# Side-chain swaps in an antibody Fv designed against PduO

The target is the PduO protein: MALVTKDLSLDQAQSAIAAAIGKATELGCLSDIALVDAGANLKAFVRMDGALLGSIDVALKKARTARLFNLPSGTIGELSRPEGPLYGIEHSNGGLVSFGGGIPIADGDTVIGAIGVSGDSVENDQAIAQAGAEAIQRPPPR

The starting Fv, with its heavy (HC) and light (LC) chains each numbered sequentially: VH: QVQLVQSGAEVKKPGASVKVSCKASGYTFDFDQTHWVRQAPGQGLEWMGYIMPDGDITKYNEKFRGKATMTSDTSASTAYMELSSLRSDDTAVYYCARFDLEHLALAYWGQGTTVTVSS VL: DIVMTQSPSTLSASVGDRVTITCKASQDILIILAWYQQKPGKAPKLLISDLSSFHSGVPSRFSGSGSGTEFTLTISSLQPDDFATYFCQQLWWVPFTFGQGTKLEIK

The two are predicted to dock like this:
């Protein structure tokens, strides 16, 4: 019997992007926003007009990092400091981005994808990513 | 699962050196940190440092910098720790342990190598 | 260096008892802490990592909790195999220090 899992839908990805754009606009930010599916593959992407071109790849990699490790990309960054237990982890998986703005997305106990946001301060990128994730995230069953 | 087998017990005189080996077998993940931990007789555990050959990374507890030298031979799946200028207070059991990304902890341990330093 | 302080240093208990071992960090280590069991003459064995709620092969009577600076290991109903020395270790910041250990003895 094959393993059954859940995957991020296009409708969910579009809802997350809409919420992330709303938060970015509220903060006065121009962002690149990436959604990856359960396999850490790009599902949807938007670049707000005027957002930094260099943040396109960064947003995707933040999302991939979050999905691959099931942790916020900022948490991976804290663990990957020279004094931390994951120092050097950024060289793995074809390259990781290990600062804030990437957040895994769960449906109950199952991670179904992740969002990555780049283009402003780490704090703003994280807040924008959080707004996107919250738009579609469901709490675990009781 | 990773299995770690260490070299046998050593008896040394003060001023000598010793090189302890730690051979890994089984599945090898591409983020391989081998940690070294010592335990003096009747004492607790003391973290000495780690080596990760991929990325050429070595971290020492500053207490052991200059005393311990960690190296590896990736073709042999073996990590080494050399202790120099041995003193009687270097008498301890020395463990190697492998960091595991799933647990974010030292999940796999060698059997330990007893090093005894006496005149 | 982050100092890990375990309490108590020695704990006497009977089979079936519920026991709690505490580990305090000298500074915030988030949740990056591991618990190990060591029997005489043996290597330590990983019991619990705070990033995982359960480890394969570890009896369910073992549980860990805490965050920041204070962490606990609880054994809900002691079995004869549980009499050993227990160590915590922080893996937040090098050097990755251990607590001094808690010896759990038969009363």

All structures and binding outcomes here come from prediction, and none is measured.

## Round 1: alanine in place of LC Val94

LC Val94 rests against target Glu83, and their backbones share a hydrogen bond. The alanine variant is predicted to bind less strongly than the starting Fv, which remains the working design. It cannot be placed reliably on the target, so the idea that alanine is too small to support Glu83 is only an inference.

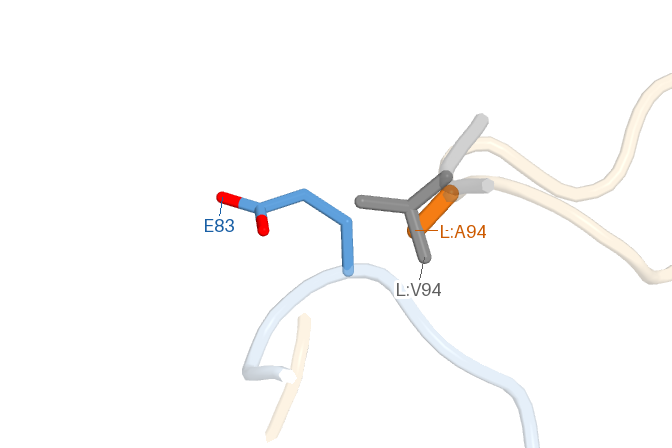
Alanine in place of LC Val94 beside Glu83, with the old side chain gray, the new one orange and target residues blue. In every panel, a dashed line is a polar contact in that particular model; some don't hold up in repeat predictions, and the text doesn't count them.

## Round 2: glutamate in place of HC Phe31

HC Phe31 lies against target Leu86 and Ile89. Carrying glutamate, the binder is severely impaired in predicted binding, and phenylalanine stays. The modelled placement is uncertain, but a charge beside two hydrophobic side chains is probably costly.

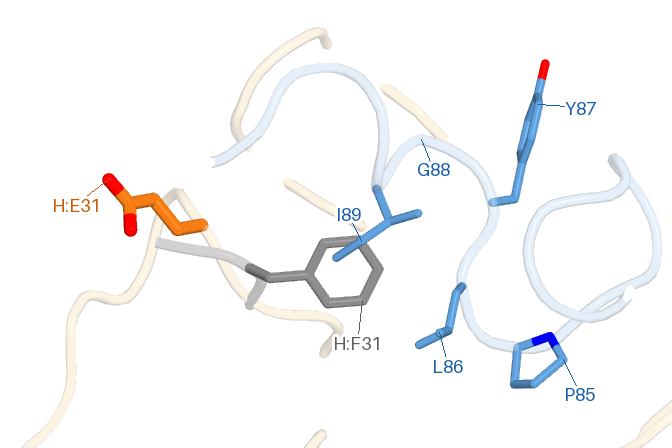
Glutamate in place of HC Phe31, laid onto the earlier design's pose, with target Pro85 through Ile89.

## Round 3: tyrosine in place of HC Gln33

HC Gln33 hydrogen-bonds to the backbone of target Pro85. If tested, the tyrosine variant should come out ahead of the working design, and the swap is kept.

Tyrosine hydrogen-bonds to the backbone of target Leu86, Tyr87 and Ile89 and leans on the first two. HC Phe31 gains contact with target Ser92, while both it and HC Leu104 lose target Leu86. The benefit likely comes from a rigid ring that fits against the loop and delivers a hydroxyl to its backbone.

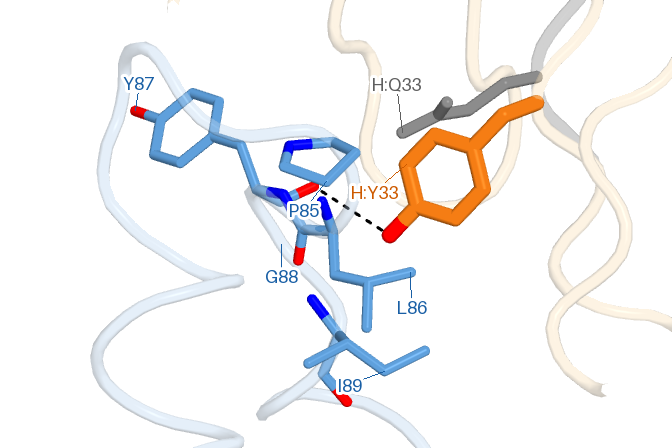
Tyrosine in place of HC Gln33, with target Pro85 through Ile89.

## Round 4: glutamine in place of HC Gly55

HC Gly55, in CDR-H2, has no stable contact with the target. The glutamine variant is predicted to bind more strongly and becomes the working design. The new side chain reaches target His91, and HC Leu104 picks up target Leu79. Glutamine appears to span a gap that glycine leaves open.

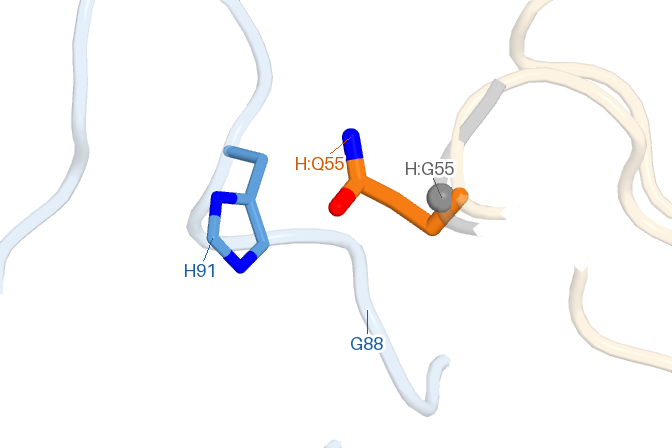
Glutamine in place of HC Gly55, with target Gly88 and His91.

## Round 5: isoleucine in place of HC Phe31

HC Phe31 now touches target His91 and Ser92. With isoleucine, the binder is essentially unchanged in predicted binding, so phenylalanine stays. Isoleucine holds only the Ser92 contact, while LC Trp92 gains one with target Leu79. Taken with the glutamate result, this suggests that hydrophobicity matters more here than a ring.

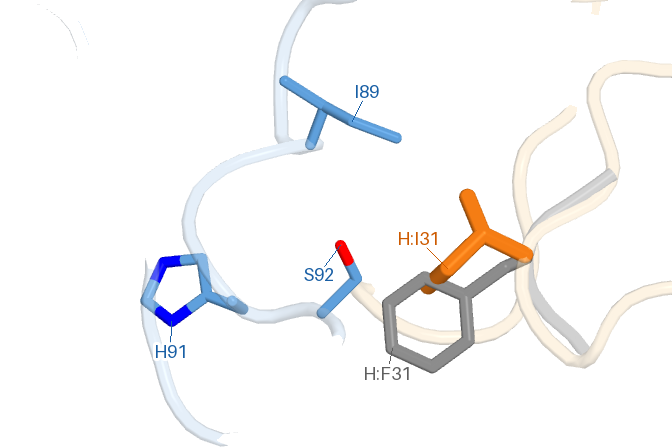
Isoleucine in place of HC Phe31, with target Ile89, His91 and Ser92.

## Round 6: threonine in place of LC Trp93

LC Trp93, in CDR-L3, lies against target Glu83. In a test, threonine would be expected to finish ahead of the working design, and it is carried forward. It hydrogen-bonds to target Arg81, while LC Ile32 loses a contact with target Pro85. A small polar side chain may suit this charged stretch better than a bulky indole.

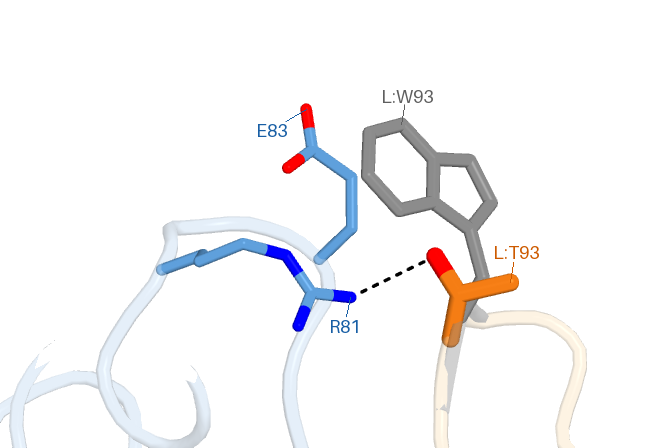
Threonine in place of LC Trp93, with target Arg81 and Glu83.

## Round 7: methionine in place of LC Val94

LC Val94 still touches target Glu83 and bonds to its backbone. The methionine variant is predicted to bind about as strongly as the working design and is not adopted. Both contacts survive, although hydrogen bonds from HC Gln55 to target His91 and from HC Lys59 to target Pro82 disappear. The position seems to accept nonpolar side chains larger than alanine.

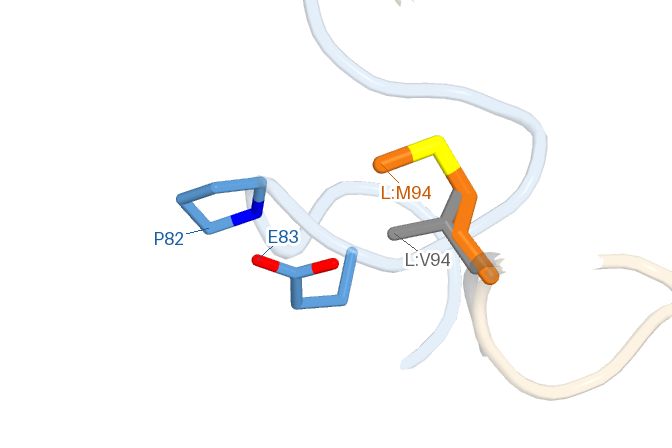
Methionine in place of LC Val94, with target Pro82 and Glu83.

## Round 8: leucine in place of HC Phe99

HC Phe99, in CDR-H3, covers target Pro85 and Leu86. Carrying leucine, the binder shows little change in computed binding, and phenylalanine is retained. Leucine only grazes those residues, but HC Leu104 gains contact with target Leu86, which may compensate.

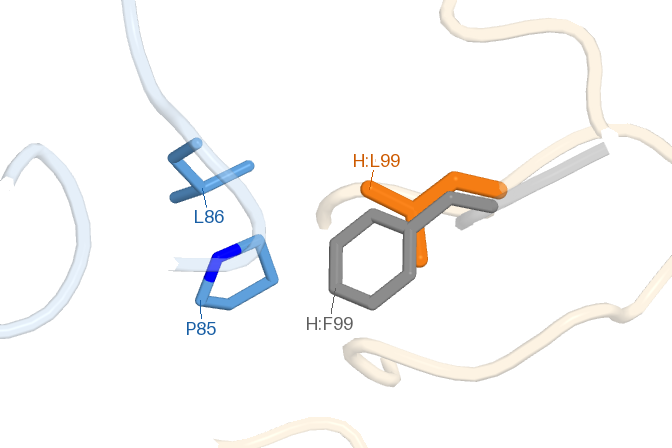
Leucine in place of HC Phe99, with target Pro85 and Leu86.

## Round 9: phenylalanine in place of LC Leu91

LC Leu91 makes marginal contact with target Pro85. If tested, phenylalanine should come out level with the working design, so leucine stays. The ring sits more fully against the proline, but LC Thr93 loses its hydrogen bond to target Arg81. The two effects plausibly cancel.

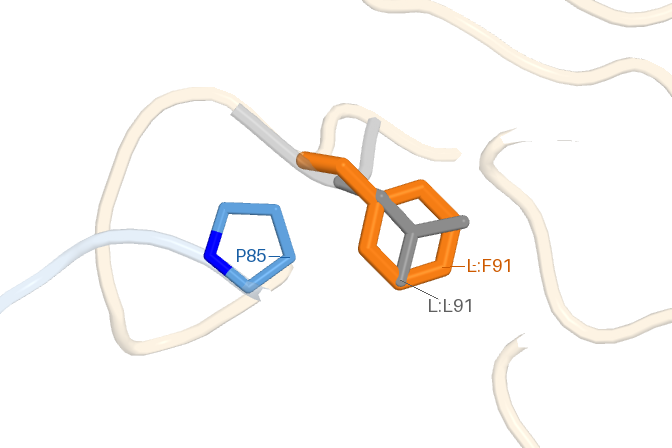
Phenylalanine in place of LC Leu91, with target Pro85.

## Round 10: leucine in place of HC Tyr33

HC Tyr33 bonds to the backbone of target Leu86, Tyr87 and Ile89. The leucine variant is predicted to bind far less strongly than the working design and is dropped. Leucine merely brushes target Pro85, HC Phe31 loses target Ser92, and HC Leu104 trades target Leu79 for Leu86. The likely cause is that leucine's side chain cannot form the hydrogen bonds.

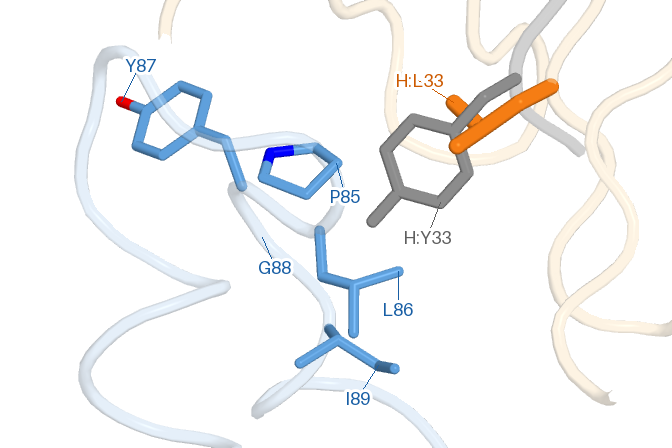
Leucine in place of HC Tyr33, with target Pro85 through Ile89.

## Round 11: asparagine in place of HC Tyr50

HC Tyr50 lightly touches target Gly84 and Tyr87. With asparagine, the binder is greatly impaired in modelled binding, and tyrosine stays. Asparagine makes no lasting contact, HC Tyr33 no longer rests on target Tyr87, and HC Gln55 loses its bond to target His91. The light direct contacts do not explain so large a loss, so the ring may serve to position its neighbors.

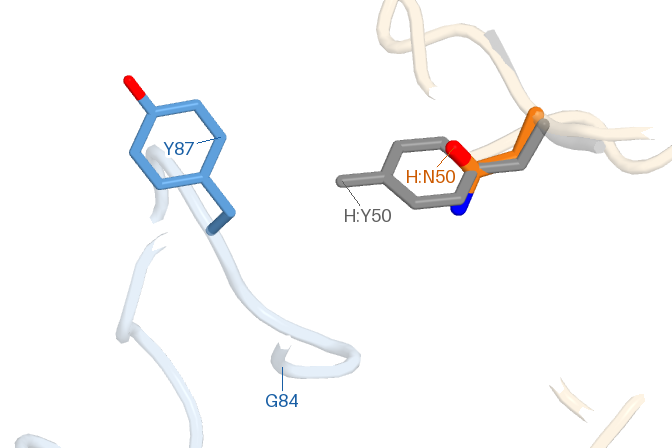
Asparagine in place of HC Tyr50, with target Gly84 and Tyr87.

## Round 12: threonine in place of HC Met52

HC Met52 lies over target Gly88. Put to a test, threonine should fall behind the working design, and it is not kept. It has no stable target contact, and the bond from HC Gln55 to target His91 is lost. Threonine is probably too short to cover the backbone that glycine leaves exposed.

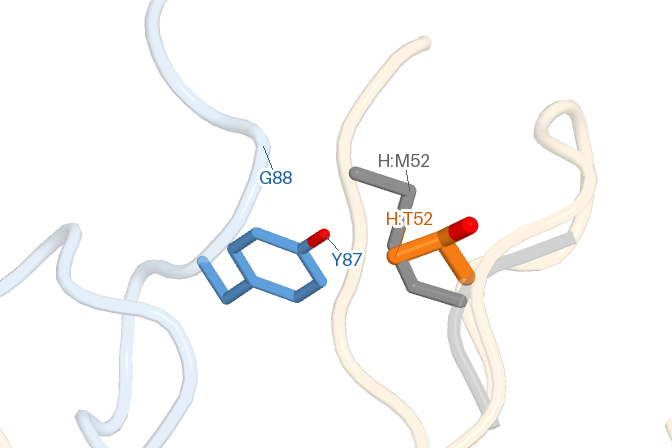
Threonine in place of HC Met52, with target Tyr87 and Gly88.

## Round 13: serine in place of HC Gln55

HC Gln55 both touches and hydrogen-bonds to target His91. The serine variant is predicted to bind much more weakly than the working design, so glutamine remains. Serine does not engage the target, and HC Met52 loses target Gly88. As with glycine, the shortfall appears to be one of reach.

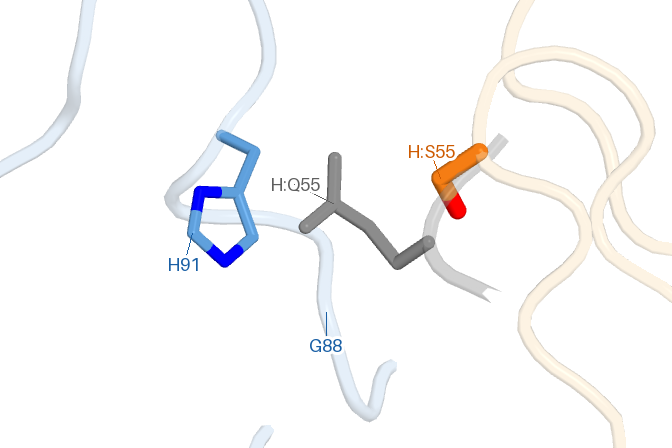
Serine in place of HC Gln55, with target Gly88 and His91.

## Round 14: isoleucine in place of HC Tyr33

HC Tyr33 rests on target Leu86 and Tyr87 while bonding to the loop backbone. Carrying isoleucine, the binder is sharply impaired in predicted binding, and the swap is discarded. Isoleucine only skims target Pro85 and Leu86, HC Met52 shifts from target Gly88 to Leu86, and HC Gln55 loses target His91 entirely. As with leucine, hydrophobicity alone seems unable to replace the ring and hydroxyl.

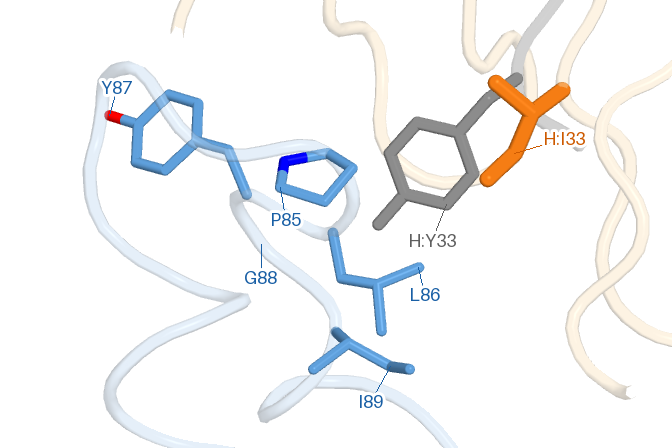
Isoleucine in place of HC Tyr33, with target Pro85 through Ile89.

## Round 15: valine in place of HC Leu101

HC Leu101 contacts target Leu86 and Ile89. If tested, valine should finish about even with the working design, which keeps leucine. Valine retains target Leu86 and exchanges Ile89 for Phe69, so one hydrophobic contact apparently substitutes for another.

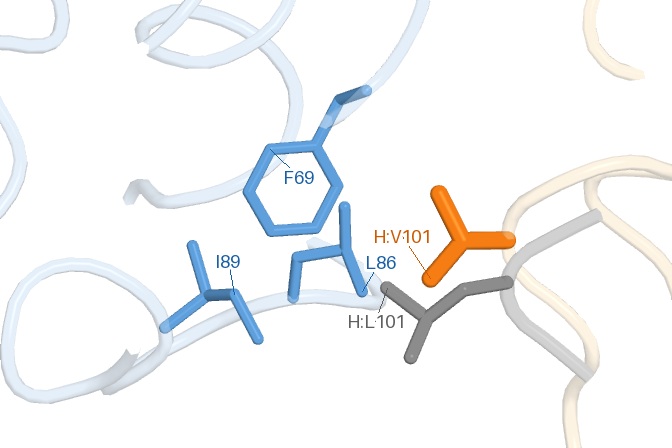
Valine in place of HC Leu101, with target Phe69, Leu86 and Ile89.

## Round 16: leucine in place of LC Phe96

LC Phe96 sits against target Gly84 and Pro85. The leucine variant is computed to bind less strongly than the working design and is set aside. Leucine scarcely reaches the proline, and HC Gln55 loses its bond to target His91. HC Tyr50 gains contact with target Pro85 and a bond to the Gly84 backbone, but these apparently do not make up for the ring's broad face.

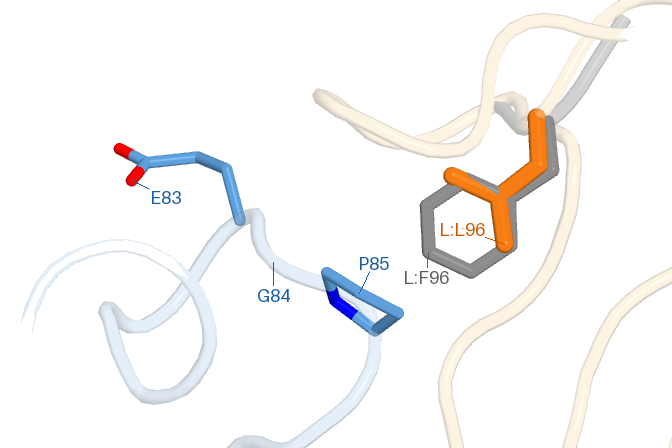
Leucine in place of LC Phe96, with target Glu83, Gly84 and Pro85.

## Round 17: methionine in place of HC Ile57

HC Ile57 leans on target Tyr87. With methionine, the binder is impaired in predicted binding, so isoleucine stays. The Tyr87 contact persists, but HC Met52 loses target Gly88. The stiffer, branched isoleucine may hold this part of CDR-H2 in better order.

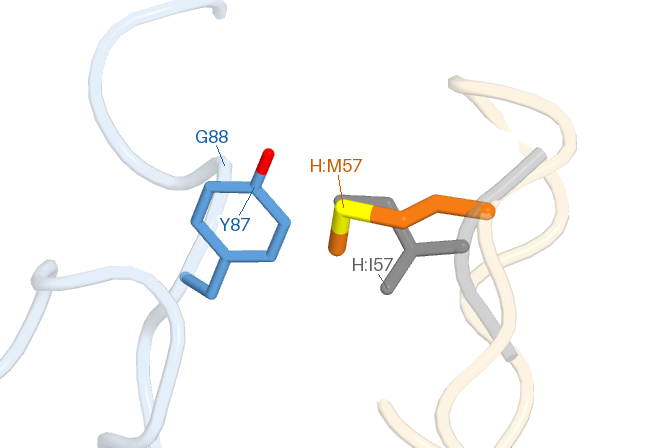
Methionine in place of HC Ile57, with target Tyr87 and Gly88.

## The design with HC Tyr33, HC Gln55 and LC Thr93

The best design overall: VH: QVQLVQSGAEVKKPGASVKVSCKASGYTFDFDYTHWVRQAPGQGLEWMGYIMPDQDITKYNEKFRGKATMTSDTSASTAYMELSSLRSDDTAVYYCARFDLEHLALAYWGQGTTVTVSS VL: DIVMTQSPSTLSASVGDRVTITCKASQDILIILAWYQQKPGKAPKLLISDLSSFHSGVPSRFSGSGSGTEFTLTISSLQPDDFATYFCQQLWTVPFTFGQGTKLEIK

It carries tyrosine in place of HC Gln33, glutamine in place of HC Gly55 and threonine in place of LC Trp93. It is predicted to bind far more strongly than the starting Fv, with moderate confidence in the modelled interface.

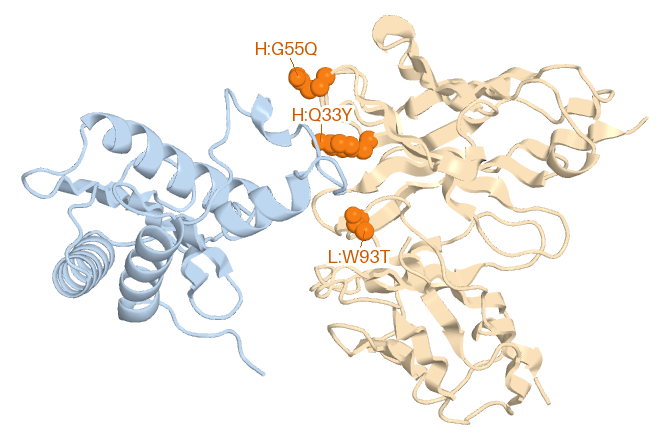
The whole final complex, with the target pale blue, the binder pale orange and the side chains that differ from the start as orange spheres.

## What the predictions favor against PduO

The predictions favor a binder that grips the target from Arg81 to Ser92, combining hydrogen bonds with nonpolar cover. They prefer tyrosine at HC 33 for the loop backbone, the long polar glutamine at HC 55 for target His91, and the small polar threonine at LC 93 for target Arg81. Around these, they favor aromatic rings at HC 50 and LC 96, methionine at HC 52 and isoleucine at HC 57.

HC 31, HC 99, HC 101, LC 91 and LC 94 each tolerate another hydrophobic side chain, without predicted gain. The swaps to avoid are a negative charge at HC 31, aliphatic residues at HC 33, and smaller side chains at HC 50, HC 52, HC 55, LC 94 and LC 96.